# Designing a nanobody against an Acetobacter YraN family protein

The target, a YraN family protein from Acetobacter: MQRTSHLASRSERGRIAWQSGVNAESVAEQALLSHGWTILLRRARTPAGEIDLVALKDGRLSFIEVKKRQTHTLAVQSISERQRIRIMNGAELLLASHPQWDYDSVAFDVIVVDASNTARRIRDVFWQS

The starting nanobody, numbered sequentially along its chain: QVQLVESGGGLVQAGGSLRLSCAASRRLSSLPVSAWFRQAPGKEREFVAKISNITGSTTYGDSVKGRFTISRDKGKNTVYLQMDSLKPEDTAVYYCAAAKRPNYGESESDYDYWGQGTQVTVSS

Modelled complex:
């Protein structure tokens, strides 16, 4: 694949990869933090399954699935109906158990980490037809 | 502040149908649960139905199960109550309610926002 010039800064990408044991979830988390998101939960377990990240910015509470794929386009195409149901059910349970979260809206996003460890957020994946 | 506005109430013959609408001033993604309650004169407010605006899961009160259907328009801020096979006992003021967080409750204290109500009258 071509060199990806839209990667996180070279120093950021290098630092993330260097921190050994770094996986796609850690890359996604650092990308969110660098763009002003607050991480509320990581690998949140629920009876309906695990949610990779829960993050908040400007009143938008996002339930996030992290995918590692060769390209960002392929990751969007790989979201199954079973996975959508799991994430939506898990989000409902987490919202019920965290009354302290102060938000204006709920979103469902995918963060794709490509082969170069560059993260891209795909917004509102469950509301598209 | 969230405003909820009911419409669609009226007079209908027993056995008839009516559809209520509840327009919210905010997107339903900010209101994870919507519900309908009703109150007949001299009685306490009674749970009718609720819907998760996240999952679409529904719950009904025993007295309306099988006759009423709650639904929502995806991507819109409107919740509906389709009422079929209406009985005189269904005569009441119907209230739309919503909560900022999901809940399992069927009590009016579980809901944060309320509409003004719409009258439904079912004649014999």
């Amino acid at each position: 694949m071509q060199r990806t010039s839209h990667l996180a800064s070279r120093s950021e990408r290098g630092r993330i990869a260097w921190q050994s044991g770094v996986n796609a979830e850690s890359v996604a988390e650092q990308a969110l933090l660098s763009h002003g998101w607050t991480i509320l939960l990581r690998r949140a377990r629920t009876p309906a399954g695990e949610i990779d990240l829960v993050a908040l910015k400007d009143g938008r509470l996002s339930f996030i699935e992290v995918k590692k794929r060769q390209t960002h386009t392929l990751a969007v195409q790989s979201i199954s109906e079973r996975q959508r149901i799991r994430i939506m059910n898990g989000a409902e349970l987490l919202l019920a158990s965290h009354p302290q979260w102060d938000y204006d809206s709920v979103a469902f996003d995918v963060i794709v980490v490509d082969a170069s460890n560059t993260a891209r957020r795909i917004r509102d994946v469950f509301w598209q037809s | 502040q969230v405003q909820l506005v009911e419409s669609g109430g009226g007079l209908v013959q027993a056995g008839g149908s009516l559809r209520l609408s509840c327009a919210a001033s905010r997107r339903l993604s900010s209101l994870p649960v919507s519900a309908w309650f009703r109150q007949a004169p001299g009685k306490e407010r009674e749970f009718v139905a609720k819907i998760s605006n996240i999952t679409g899961s529904t719950t009904y009160g025993d007295s309306v199960k099988g006759r009423f259907t709650i639904s929502r328009d995806k991507g819109k801020n409107t919740v509906y109550l389709q009422m079929d096979s209406l009985k005189p006992e269904d005569t009441a003021v119907y209230y739309c309610a919503a909560a900022k967080r999901p809940n399992y409750g069927e009590s009016e204290s579980d809901y944060d926002y309320w509409g003004q109500g719409t009258q439904v009258t079912v004649s014999s």

All structures and binding outcomes here are computed predictions, and none has been measured in an experiment.

## 1. S30W, S52R and K100W

What happens when all three binding loops receive bulky side chains? The binder's Ser30, in CDR1, grazes target Asp104 and Ser105. Its Ser52, in CDR2, hydrogen-bonds to target Glu92, and Lys100, in CDR3, hydrogen-bonds with target Tyr103.

The candidate is disfavored by the calculation and cannot be placed reliably on the target. Crowding or lost hydrogen bonds could be responsible, but no single mutation can be blamed.

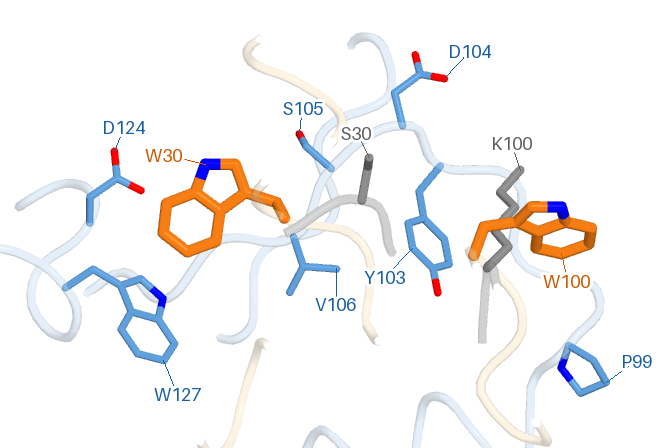
S30W and K100W near target Tyr103, Asp104 and Ser105, with old side chains gray, new ones orange and target residues blue. Each close-up shows one of several predicted models, with close polar atoms joined by dashes; the discussion ignores those that don't recur across predictions.

## 2. P32S and I54L

How much do a small polar residue and a reshaped hydrophobic one matter? Binder Pro32, in CDR1, brushes target Tyr103, while Ile54, in CDR2, rests against target Met88 and Glu92.

The prediction is essentially level, so the starting sequence remains the working design. Ser32 skims target Leu95 and Tyr103, and Leu54 trades Met88 for Val106 and Trp127. Binder Ser30 gains a hydrogen bond to the target backbone, while Lys100 exchanges some hydrogen bonding to Tyr103 for packing. The gains and losses may simply cancel.

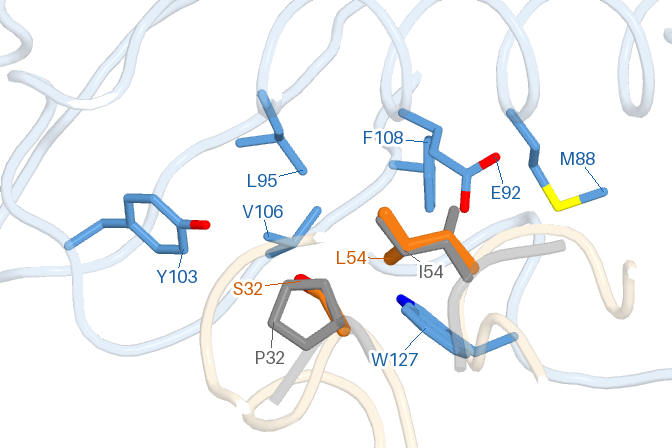
I54L and P32S with target Met88, Glu92, Tyr103, Val106 and Trp127.

## 3. R26K, T55I and R101G

What comes of replacing two arginines and a threonine? Binder Arg26, in CDR1, lies lightly against target Asp104. Thr55, in CDR2, sits on the target's helix at Asn89 and Glu92, and Arg101, in CDR3, leans on target Pro99 and hydrogen-bonds to its backbone.

This candidate comes out far behind in the prediction, with no dependable binding geometry. Isoleucine lacks threonine's hydroxyl, and glycine removes a whole side chain while loosening the loop; either might contribute.

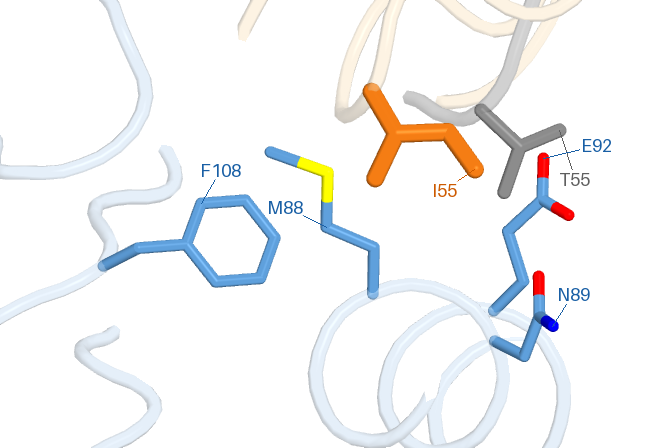
T55I beside target Met88, Asn89 and Glu92.

## 4. T55L, P102G and Y104F

How do mutations along the target's helix fare together? Binder Thr55 meets Asn89 and Glu92 there. In CDR3, Pro102 lies against target Glu92 and Leu95, and Tyr104 just reaches Leu93.

The combination is expected to hurt, and its placement is uncertain. Glycine gives up proline's rigidity and contact surface, and leucine may fit poorly at 55, though neither effect is isolated.

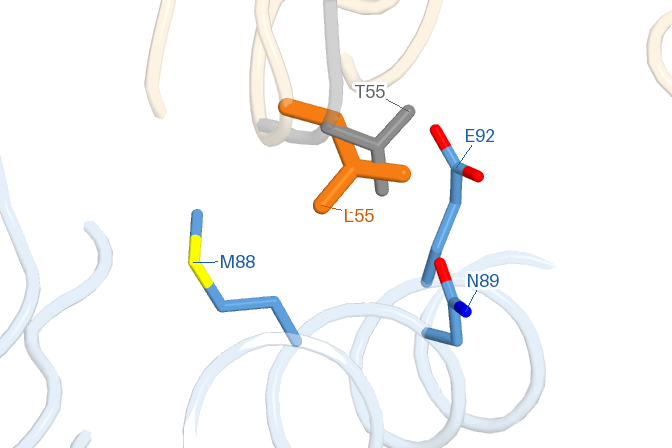
T55L with target Met88, Asn89 and Glu92.

## 5. S29L and P102R

What do longer side chains do at two contact points? Binder Ser29, in CDR1, forms a main-chain hydrogen bond with Val106 in a target strand. Binder Pro102 touches Glu92 and Leu95 on the helix.

The calculation disfavors the pair and settles on no clear arrangement. Arginine could in principle pair with Glu92, but it may be too long and polar for a spot beside Leu95. Leu29 could equally be responsible.

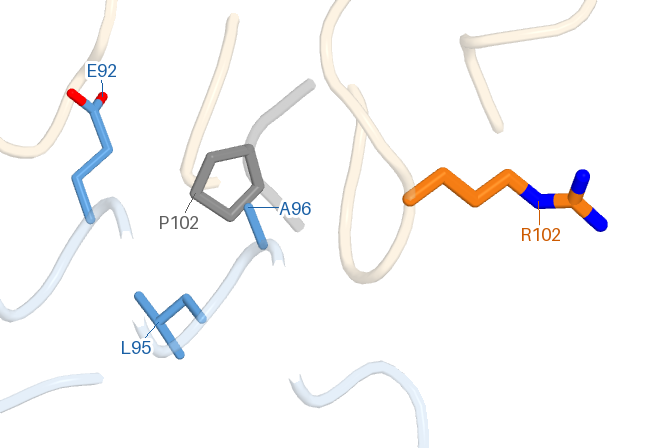
P102R laid onto the earlier design's pose, beside target Glu92, Leu95 and Ala96.

## 6. S52N

How does one hydrogen-bond donor compare with another? Binder Ser52 offers its hydroxyl to target Glu92, and asparagine would offer an amide.

The mutation is strongly disfavored by the calculation, leaving no trustworthy pose. Because it comes alone, the effect belongs to position 52. The site probably needs serine's short reach, which would also fit the result when arginine was included in the first candidate.

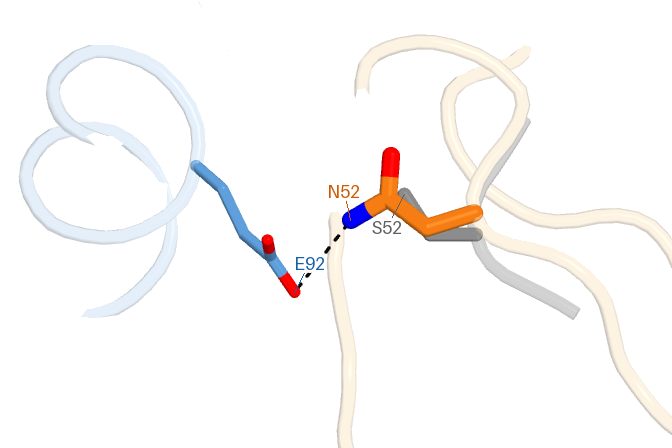
S52N next to target Glu92.

## 7. R26L and S29T

What follows from making CDR1 a little more hydrophobic? Binder Arg26 has only a glancing contact with target Asp104, and Ser29 bonds to target Val106 through the backbone.

The candidate ties with the working design in the prediction and is not kept. Leu26 makes no lasting contact, while Thr29 settles against target Trp127 but loses the Val106 bond. Binder Thr55 gains a hydrogen bond to Glu92. This looks like an even exchange.

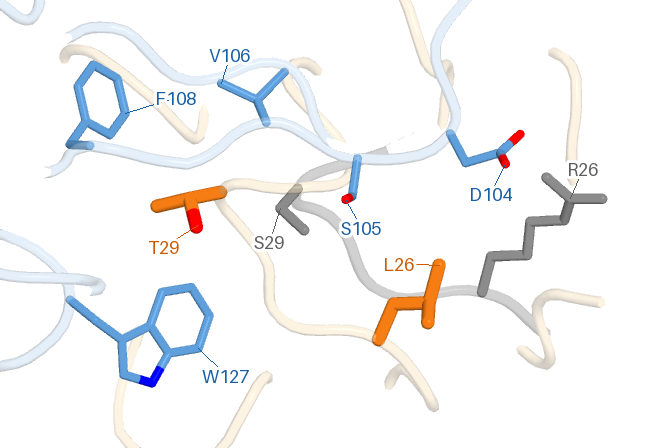
S29T and R26L with target Asp104, Val106 and Trp127.

## 8. P32L

What does leucine do in place of the CDR1 proline? Binder Pro32 makes only faint contact with target Tyr103.

The candidate comes out far ahead in the prediction and becomes the working design. Leu32 nestles against target Tyr103 and Val106. Binder Thr55 gains a hydrogen bond to Glu92, although Lys100 loses its main-chain bond to Tyr103 and Pro102 leaves Glu92. Leucine likely fills a hydrophobic space that proline, and serine in the second candidate, were too small to occupy.

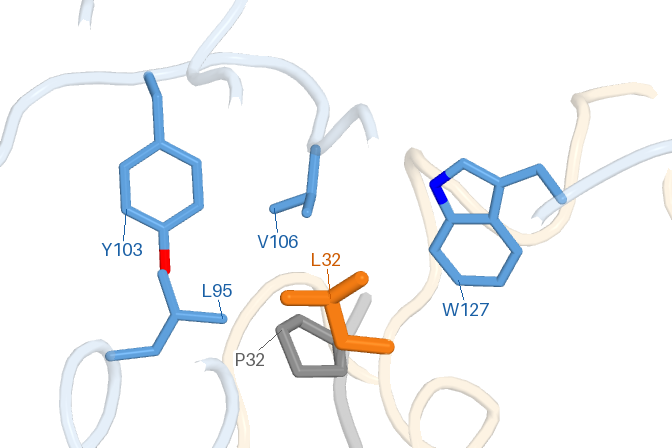
P32L among target Leu95, Tyr103, Val106 and Trp127.

## 9. R27Y, S30Q and I54V

What if two CDR1 residues change while a CDR2 residue shrinks? Binder Arg27 has no stable target contact, Ser30 brushes target Asp104 and Ser105, and Ile54 lies against Met88 and Glu92.

These mutations are expected to hurt considerably. Gln30 presses more fully against Asp104 and Ser105, and binder Tyr104 reaches Glu92. Tyr27 stays unengaged, while Val54 keeps only Met88. Lost bulk at 54 may matter, but the contacts do not clearly explain so large a drop.

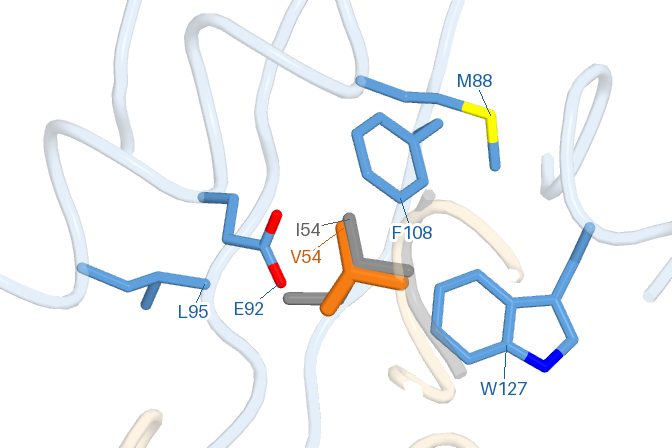
I54V with target Met88, Glu92 and Leu95.

## 10. L28A, I54A and Y104V

What is the effect of trimming a side chain in each loop? Binder Leu28, in CDR1, has no persistent contact. Ile54 covers target Met88 and Glu92, and Tyr104 now grazes target Ala96.

The candidate falls far behind in the prediction, and its position on the target is unresolved. Position 54 may need bulk: leucine appeared in a neutral candidate, valine and alanine in strongly disfavored ones. All came with other mutations, so this remains an inference.

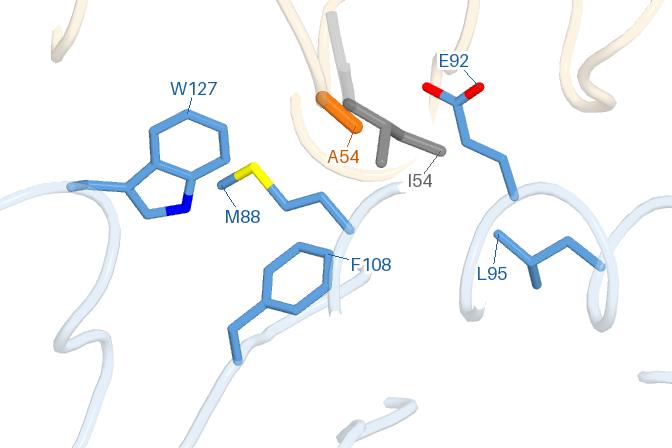
I54A facing target Met88, Glu92 and Leu95.

## 11. R27M and L28F

Do residues outside the contact surface matter? Neither Arg27 nor Leu28 of the binder's CDR1 touches the target consistently.

The pair is favored by the calculation and joins Leu32 in the working design. Met27 still makes no regular contact, while Phe28 just reaches target Trp127. An aromatic contact or a change in loop shape could help, but so light a touch explains little, and the credit cannot be divided.

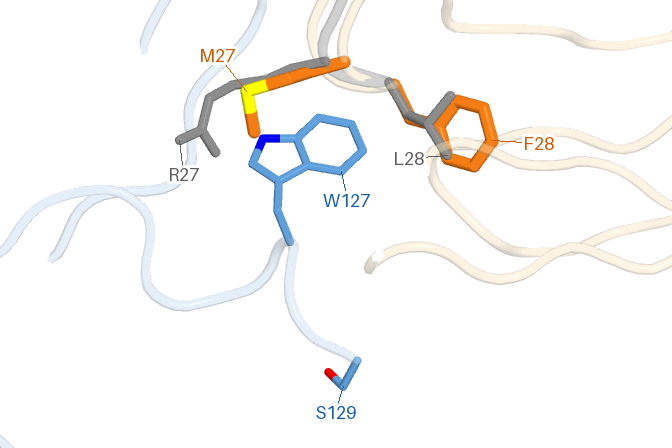
L28F and R27M near target Trp127 and Ser129.

## 12. T55Q

How does a longer polar residue suit position 55? Binder Thr55 fits against target Asn89 and Glu92 and hydrogen-bonds to the latter.

Glutamine comes out behind in the prediction. It still touches Glu92 but loses both the hydrogen bond and the Asn89 contact. Its amide probably extends too far for a site so close to the helix.

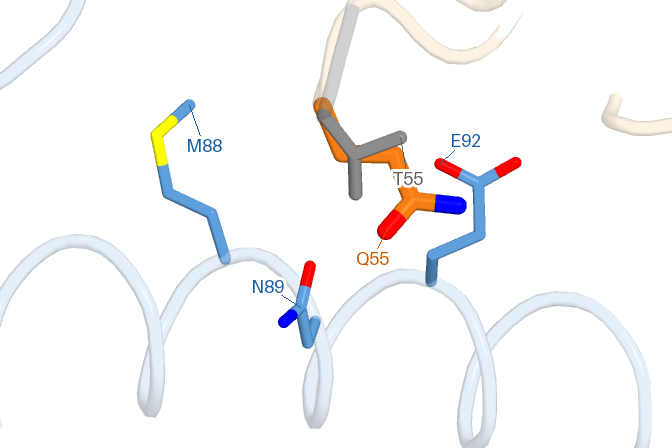
T55Q beside target Met88, Asn89 and Glu92.

## 13. T55H

What about a polar ring there? The working design still has Thr55, touching target Asn89 and bonded to Glu92.

Histidine is heavily disfavored by the calculation. Yet it preserves those interactions and adds contact with target Met88, so the contacts alone do not account for the result. Perhaps the ring fits only with strain; a hydrogen bond to Glu92 is evidently not enough.

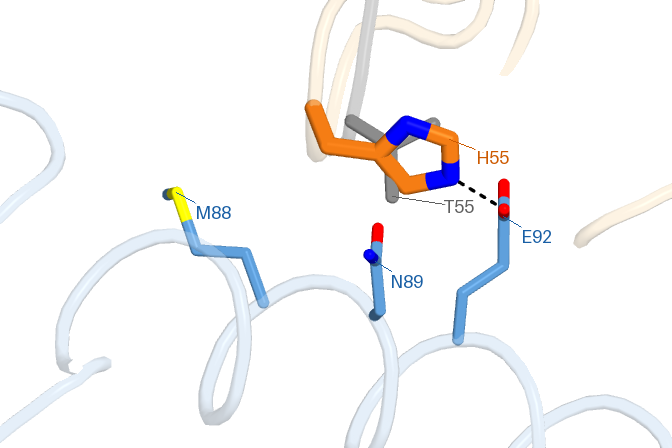
T55H with target Met88, Asn89 and Glu92.

## 14. T55F

And a nonpolar ring? Phenylalanine replaces the binder threonine that meets target Asn89 and donates a hydrogen bond to Glu92.

It is expected to hurt badly. Phe55 spreads across target Met88, Ala91, Glu92 and Leu95, but the Glu92 hydrogen bonds from binder positions 52 and 55 both disappear. Binder Ile54 shifts from Glu92 to Val106, and Lys100 and Arg101 form salt bridges with target Asp104 and Asp102. Bulk seems to displace CDR2, and every replacement tried at 55 is larger than threonine.

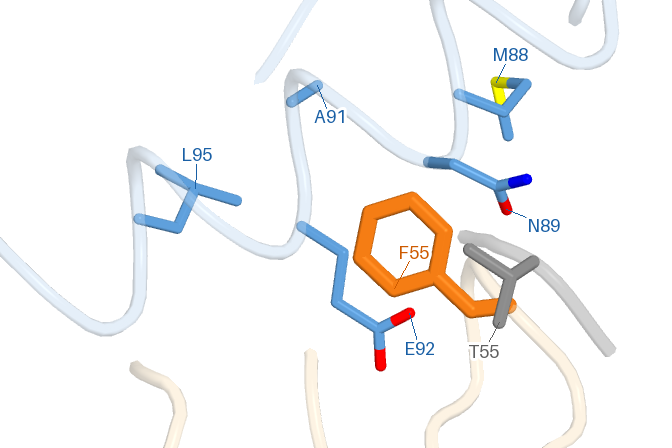
T55F against target Met88, Asn89, Ala91, Glu92 and Leu95.

## 15. P102V, Y104K and Y111F

How does the design respond to mutations confined to CDR3? Binder Pro102 rests on target Leu95, Tyr104 sits against target Ala96, and Tyr111 has no sustained contact.

The candidate comes out ahead in the prediction, and all three mutations are kept. Val102 contacts target Glu92, Leu95 and Ala96, and binder Asn103 also reaches Ala96. Lys104 and Phe111 do not engage the target steadily. Binder Ile54 loses Glu92, and Arg101 loses a hydrogen bond to the backbone of target Trp101. A compact hydrophobic valine plausibly suits the helix better than proline, glycine or arginine, although it was never tried alone.

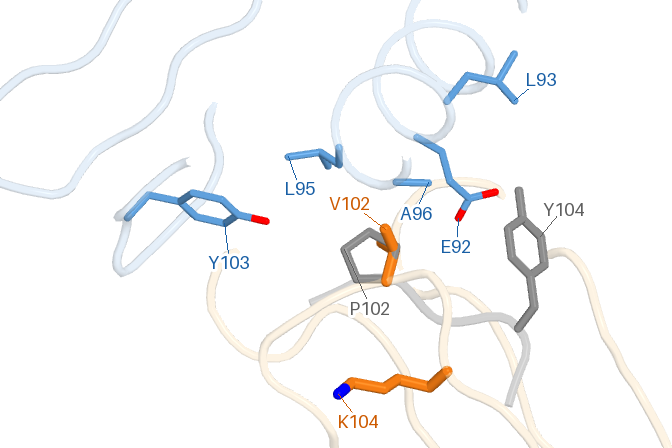
P102V and Y104K along target Glu92, Leu93, Leu95 and Ala96.

## What the predictions favor

The best design overall carries R27M, L28F, P32L, P102V, Y104K and Y111F. It is predicted to be far ahead of the start, with a confidently modelled interface.

Its sequence: QVQLVESGGGLVQAGGSLRLSCAASRMFSSLLVSAWFRQAPGKEREFVAKISNITGSTTYGDSVKGRFTISRDKGKNTVYLQMDSLKPEDTAVYYCAAAKRVNKGESESDFDYWGQGTQVTVSS

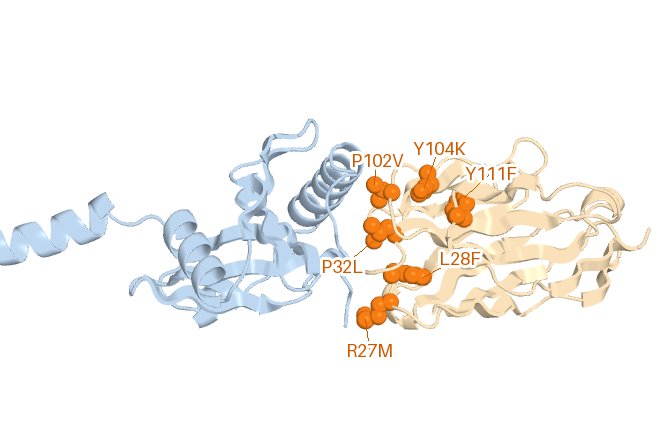
The final complex, with the target pale blue, the binder pale orange and side chains that differ from the start as orange spheres.

Along the target's helix, the predictions favor small hydroxyl side chains, binder Ser52 and Thr55, hydrogen-bonded to Glu92. Hydrophobic residues flank them, with Ile54 on target Met88 and Val102 on Leu95 and Ala96.

At the target's strand and nearby loops, they favor leucine at binder position 32 against Val106, the clearest single gain. Binder Ser29 and Ser30 hydrogen-bond to the backbone of target Val106 and Asp104, and Arg101 engages target Tyr103. Target Trp127 is met by binder Phe28, Ser29 and framework Lys74.

The predictions argue against larger residues at 52 and 55, even those that add contacts. More tentatively, they discourage shrinking position 54, glycine at 101 or 102, and arginine at 102.